# Nanobody substitutions against a Required for excision 1-B domain-containing protein

## The starting interface

The starting design is a nanobody, numbered sequentially here, that lies across a mostly helical face of the target, a Required for excision 1-B domain-containing protein from Leptobrachium leishanense (possibly a single domain). All structures and changes in binding are computed; none is measured.

Target: MPCDVHVDNDFRQLIQRFYELQTERVEAYRLFDEGHHAYLKSGPHYDFIQYRQLVHEITKAFNGINKELIQMKDRLREVYDRSDLSEHLEKMQEMEKEKLELTARLQIAKQNSQDHPNQEDYKEEVQILKHK

Starting design: QVQLQESGGGLVQPGGSLRLSCSASGSISIIDAMGWYRQALGKQRELVANIFIFGIKNYIDSVKGRFTISRDNAKNMVYLQMNSLKPEDTAVYFCNAFAELADGDGDAYDYWGQGTQVTVSS

Predicted structure:
Amino acid sequence: MPCDVHVDNDFRQLIQRFYELQTERVEAYRLFDEGHHAYLKSGPHYDFIQYRQLVHEITKAFNGINKELIQMKDRLREVYDRSDLSEHLEKMQEMEKEKLELTARLQIAKQNSQDHPNQEDYKEEVQILKHK
Amino acid sequence: QVQLQESGGGLVQPGGSLRLSCSASGSISIIDAMGWYRQALGKQRELVANIFIFGIKNYIDSVKGRFTISRDNAKNMVYLQMNSLKPEDTAVYFCNAFAELADGDGDAYDYWGQGTQVTVSS
């Protein structure tokens, strides 16, 4: 229970920053998907120069978001005595790691399917990954 | 700051195989992409293959189906398996990394190895 208006205000700012970070994450995934779509359209002579700059910006954004979330988890546990919220953030980070891995696997599967249009295995993998 | 060390080059007969390896070391924050370029005598350096941190690969047409790029992100290694080699594959092969330094300005830059000679002749 807070006894100080500054402590209560600091907690509210932390929660607001959490939601801002989630908005940034959603926008990063949208940009990543749009950029990958443009990259696939440049095939079979893929424009990797533009795509690698996108990859850098996206990787940097996710690393920055993850770093801030780790700091928030520590503050929730250690400063605000809210281990329940810290555990919730930890579970969300695990889910986001899985989502990023699945996104990357889907991108690889889509390129393989486009590069090998006669191989049904690649088309099946795309459909499986889309439903996960 | 970033050092790229190639290995695996050499002399091989047409139809033969070679496997190139490259390690990246130094104060590195992110390696967004690694790859291989080659430069034949009297020609400009050209991309051969590239692999992104997320696993997406890119090859020039003349090596598709013959060369395979792979990457070990944990070890900062990139590999190029070269099969069914032809005389026109003869070149110096350079390892490349598109990377951000840990103490850098937040941007990614290209870093290059010294190169390893691949010679395909009968």

CDR2 lays F52, F54 and I56 against a largely nonpolar target surface including F48, Y51, V55 and I108. CDR1 and CDR3 gather around the target's H56 and K60, while binder D110 forms a salt bridge with target R52.

Each trial modifies the running best, and its substitutions carry forward only if the variant takes that place.

## Around the target's R52 and F48

Q: Suppose the starting design acquires G55Y+F98L+D110H. Binder G55 grazes target I108, while CDR3's F98 and D110 meet target R52. Which way would binding move?

A: Sharply downward, by prediction, with no reliable pose. Losing the acidic partner for arginine could matter, as could either accompanying substitution.

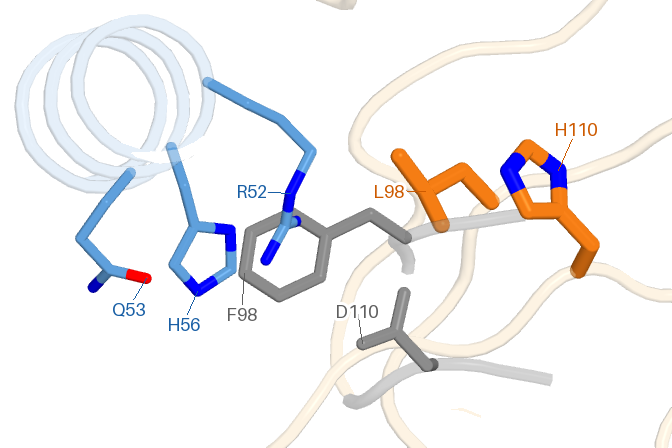
F98L and D110H near target R52, Q53 and H56, with old side chains gray, new ones orange and target residues blue. Each close-up shows one of several predicted models, with close polar atoms joined by dashes; only those that persist from model to model count as bonds in the text.

Q: Binder F52 rests on target F48, Y51, R52 and V55, and F98 on target R52. Does F52S+F98P raise, lower or preserve binding?

A: It greatly lowers predicted binding, and the model cannot place the variant confidently. Serine probably leaves a gap, and proline may distort CDR3.

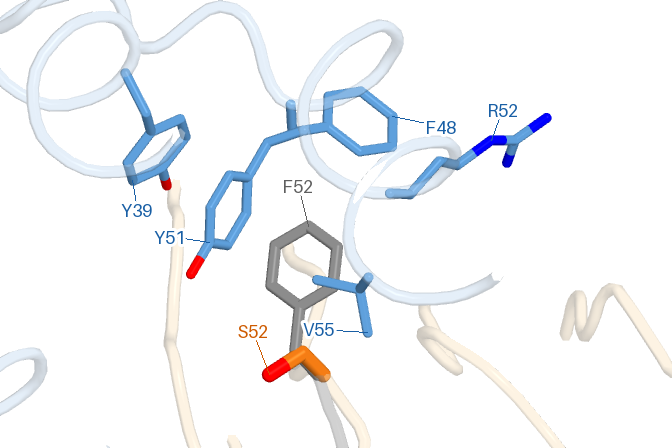
F52S laid onto the earlier pose, near target Y39, F48, Y51, R52 and V55.

Q: In CDR2, N50 leans on target F48 and G55 skims target I108. Does N50S+G55L favour binding or disfavour it?

A: The prediction strongly disfavours it, giving no dependable pose. Leucine may crowd the loop, or serine may be too short to reach the ring.

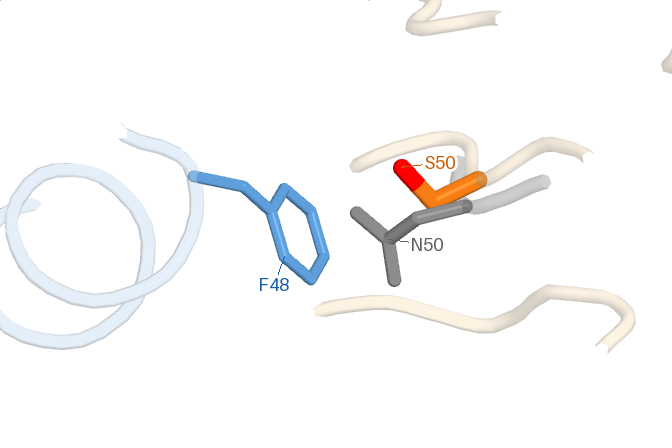
N50S beside target F48.

## CDR1, CDR2 and the target's helices

Q: CDR1's I30 touches target T59 and K60, and G55 brushes target I108. Does the I30L+G55A variant lose affinity?

A: Yes, predicted affinity is lost. The pose shifts, with L30 meeting target H56 and T59 and A55 holding no stable contact. Binder E100 gains polar bonds, but N50 leaves target F48 and F52 leaves target Y51 and R52, which may cost more.

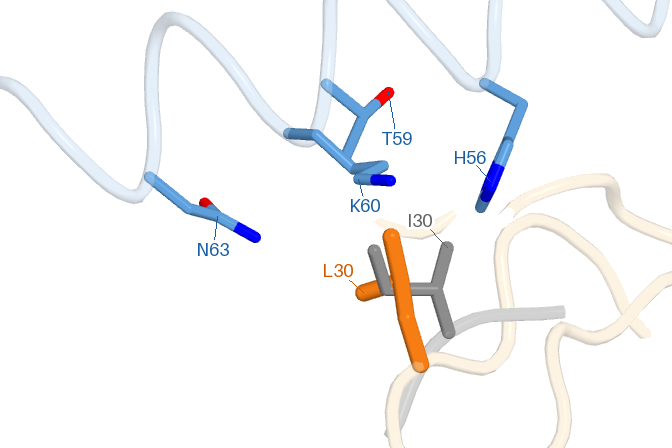
I30L near target H56, T59, K60 and N63.

Q: How does predicted affinity change with F52L+G55A, where F52 covers target F48, Y51, R52 and V55, and G55 grazes target I108?

A: It holds about steady, so the running best stays. L52 keeps those partners except V55, A55 still grazes I108, and binder A33 reaches target F48. A sizeable nonpolar side chain apparently suffices at 52.

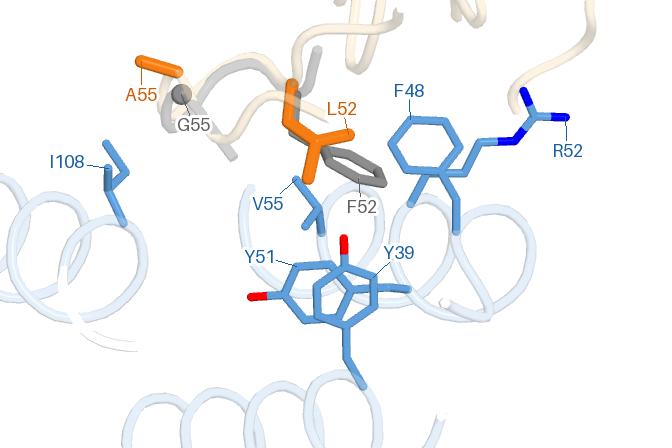
F52L and G55A near target Y39, F48, Y51, R52, V55 and I108.

Q: Binder I56 lies against target Y51, Q107 and I108, and G55 skims I108. What does G55I+I56Y do to binding strength?

A: Predicted strength decreases, and the pose is uncertain. Two enlarged neighbours may overfill this site.

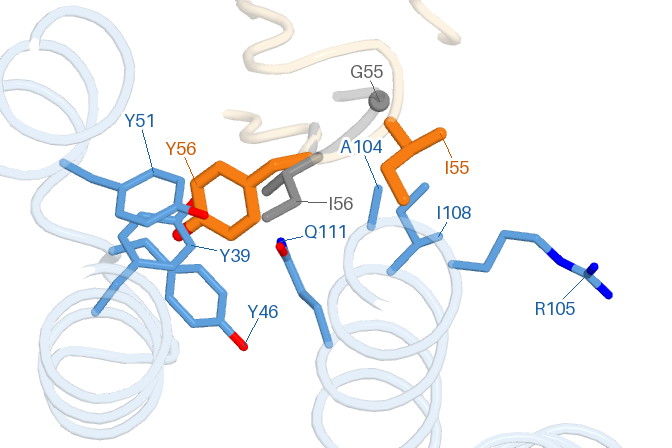
G55I and I56Y laid onto the earlier pose, near target Y39, Y46, Y51, A104, R105, I108 and Q111.

## CDR3 and binder position 56

Q: The backbone of binder G106 hydrogen-bonds to target H56 and K60, and D110 pairs with target R52. With G106N+D110M, which way would binding move?

A: Far downward, the model suggests, and no trustworthy pose emerges. Methionine cannot form the salt bridge, a plausible cause, though asparagine may contribute.

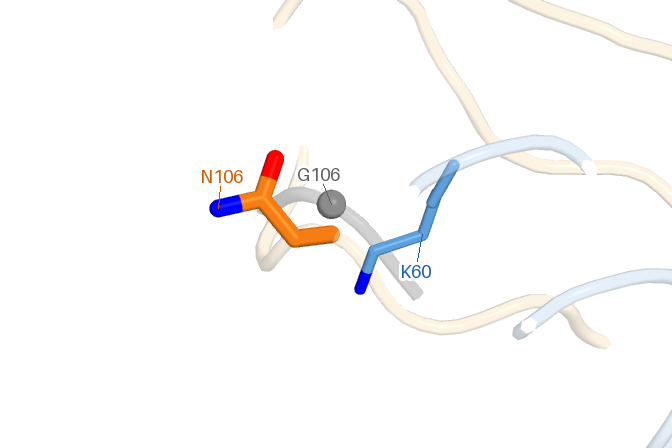
G106N beside target K60.

Q: Binder I56 contacts target Y51, Q107 and I108, and F98 contacts target R52. Does I56E+F98Y raise, lower or preserve binding?

A: It roughly preserves predicted binding and is not adopted. E56 hydrogen-bonds to Y51 and touches Q107, while Y98 stays on R52. The new bond may offset the lost nonpolar contact.

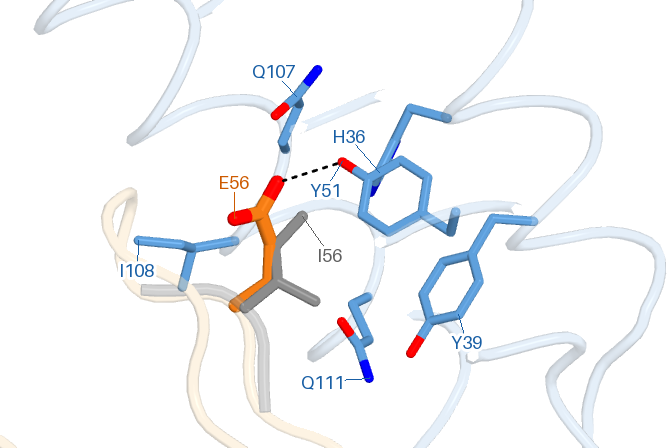
I56E near target H36, Y39, Y51, Q107, I108 and Q111.

Q: Does I56Q+G106E favour binding or disfavour it? I56 sits against target Y51, Q107 and I108, and G106 bonds to target H56 and K60 through its backbone.

A: The prediction favours it, making this the running best. Q56 hydrogen-bonds to Y51 and Q107. E106 keeps the backbone bond to H56 and lies along K60, forming a salt bridge. Either polar pairing could explain the gain.

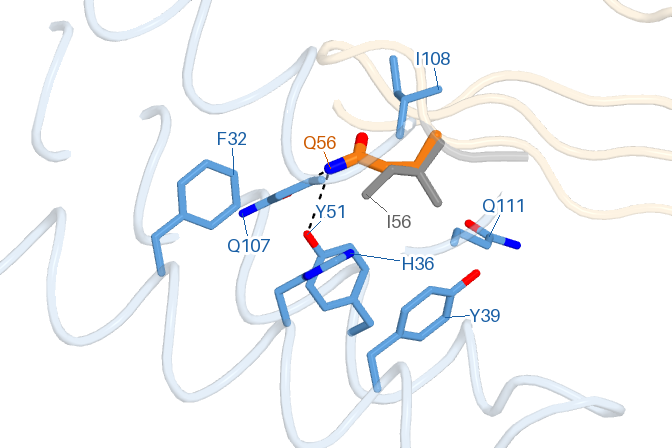
I56Q near target F32, H36, Y39, Y51, Q107, I108 and Q111.

Q: Binder Q56 bonds to target Y51 and Q107, F98 touches target R52, and E106 engages target H56 and K60. Does the Q56T+F98Y+E106G variant lose affinity?

A: Yes, predicted affinity is lost. T56 only brushes its surroundings, Y98 remains on R52, and G106 offers backbone bonds alone. Giving up the salt bridge may matter, but it is not tested separately.

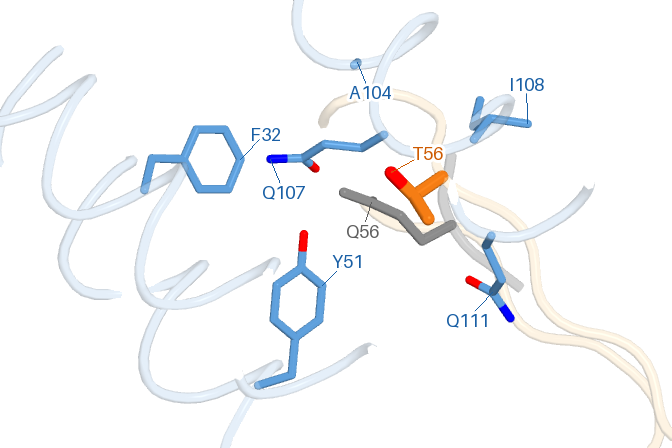
Q56T near target F32, Y51, A104, Q107, I108 and Q111.

## The flanks of the site

Q: Binder I30 touches target T59, I53 grazes target V55 and T59, and A108 rests on target H56. How does predicted affinity change with I30Y+I53Y+A108N?

A: It falls steeply. Y30 and N108 keep their partners, while Y53 finds no lasting one. Binder E100 loses its contact with H56, and E106 its bond to H56 and its packing against target K60, suggesting that the added bulk displaces CDR3.

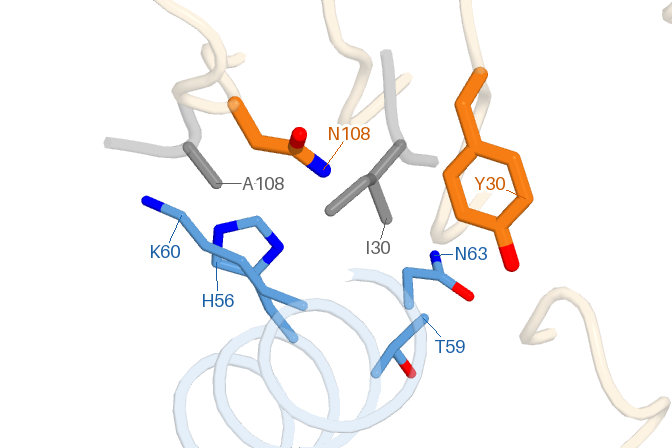
I30Y and A108N near target H56, T59, K60 and N63.

Q: Binder N50, G55 and F98 meet target F48, I108 (lightly) and R52, respectively. What does N50L+G55V+F98Y do to binding strength?

A: Predicted strength decreases greatly, although all three keep their partners. Binder K57 loses its backbone bond to target Q111, while N58 gains a bond to that residue. The contacts do not explain the drop; valine may strain a backbone suited to glycine.

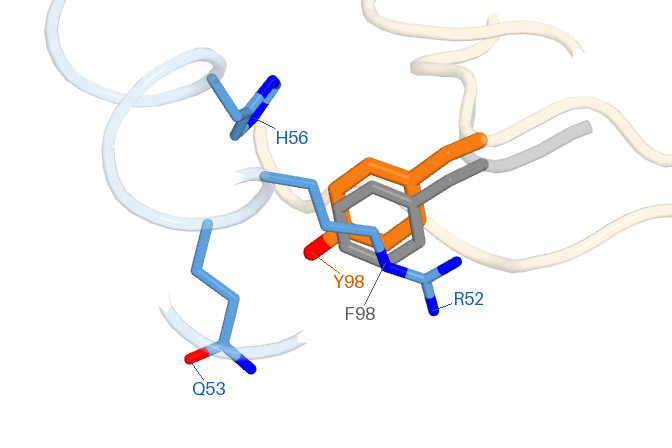
F98Y near target R52, Q53 and H56.

## The target's H56 and Y39

Q: CDR1's D32 hydrogen-bonds to target H56, and Q56 to target Y51 and Q107. With D32S+Q56L, which way would binding move?

A: Upward, by prediction, and this becomes the running best. S32 rests on target V55 and H56, while L56 nestles among target Y39, Y51, I108 and Q111. Binder E100 gains a bond to H56 as E106 loses one. Leucine's nonpolar fit may help, though the pair shares the credit.

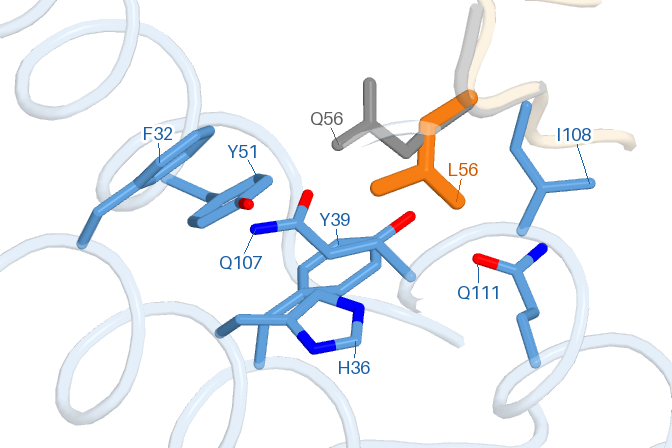
Q56L near target F32, H36, Y39, Y51, Q107, I108 and Q111.

Q: Binder S32 touches target V55 and H56, and A33 skims target R52. Does S32D+A33V raise, lower or preserve binding?

A: It about preserves predicted binding, leaving the running best unchanged. D32 and E106 regain bonds to H56, and V33 still skims R52. Binder E100 loses a salt bridge with target K60, and N50 leaves target F48, so gains and losses may cancel.

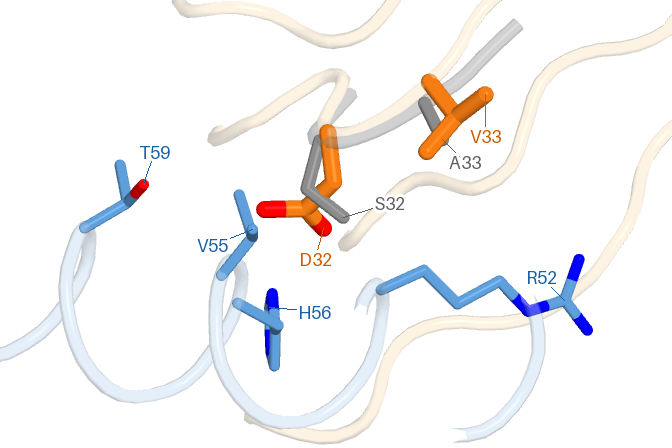
S32D and A33V near target R52, V55, H56 and T59.

Q: Binder S32 meets target V55 and H56, A33 grazes target R52, and L56 contacts target Y39, Y51, I108 and Q111. Does S32D+A33V+L56T favour binding or disfavour it?

A: The prediction favours it, and all three carry forward. D32 and E106 bond to H56, V33 grazes R52, and T56 packs against Y39 alone. Since S32D+A33V is neutral, L56T appears to supply the gain in this setting, although its sparse contacts do not explain why. Threonine also appears in an earlier losing variant, so context probably matters.

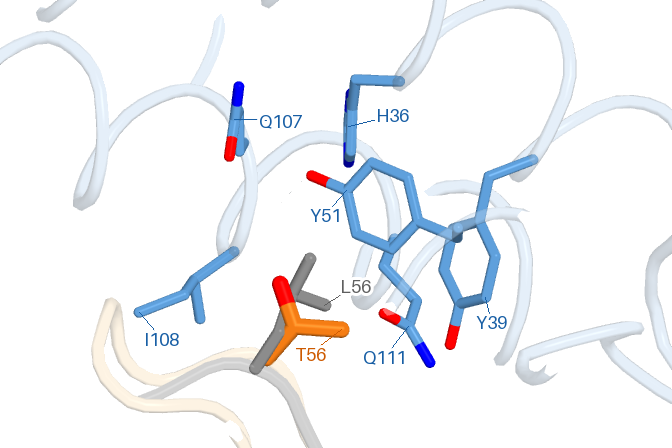
L56T near target H36, Y39, Y51, Q107, I108 and Q111.

## What the target wants

The overall best differs from the start by A33V+I56T+G106E. It has a confidently modelled interface and far better predicted binding.

Final design: QVQLQESGGGLVQPGGSLRLSCSASGSISIIDVMGWYRQALGKQRELVANIFIFGTKNYIDSVKGRFTISRDNAKNMVYLQMNSLKPEDTAVYFCNAFAELADGDEDAYDYWGQGTQVTVSS

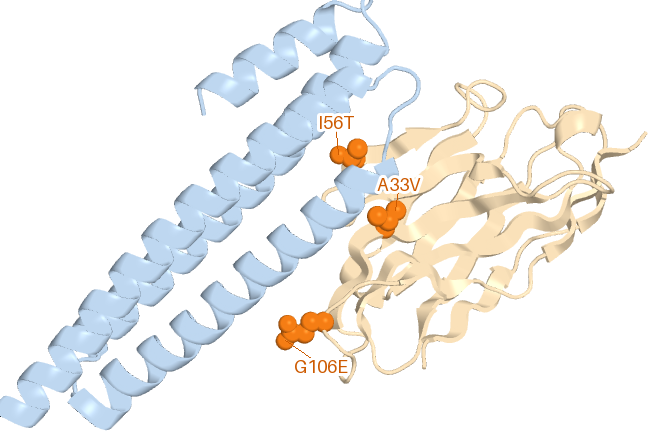
The final complex, with the target pale blue, the binder pale orange and side chains that differ from the start as orange spheres.

The predictions favour nonpolar bulk at binder 52, phenylalanine or leucine, over target F48 and Y51. Binder F54, never varied, covers target F32, V55 and L100. Target R52 appears to suit an aromatic at binder 98 and an acid at 110. Around target H56 and K60, the best design places the acids D32, E100 and E106, the last bonding through its backbone in the final model, though serine also serves at 32. Binder 56 accepts varied chemistry, with threonine preferred alongside D32, V33 and E106, and its neighbours K57 and N58 bond to target Q111 and Y39.

The predictions argue against anything larger than alanine at binder 55, removing the charge at 110, serine at 52, and replacing I30 or N50. Each of these cautions rests on combined substitutions, so individual blame remains an inference.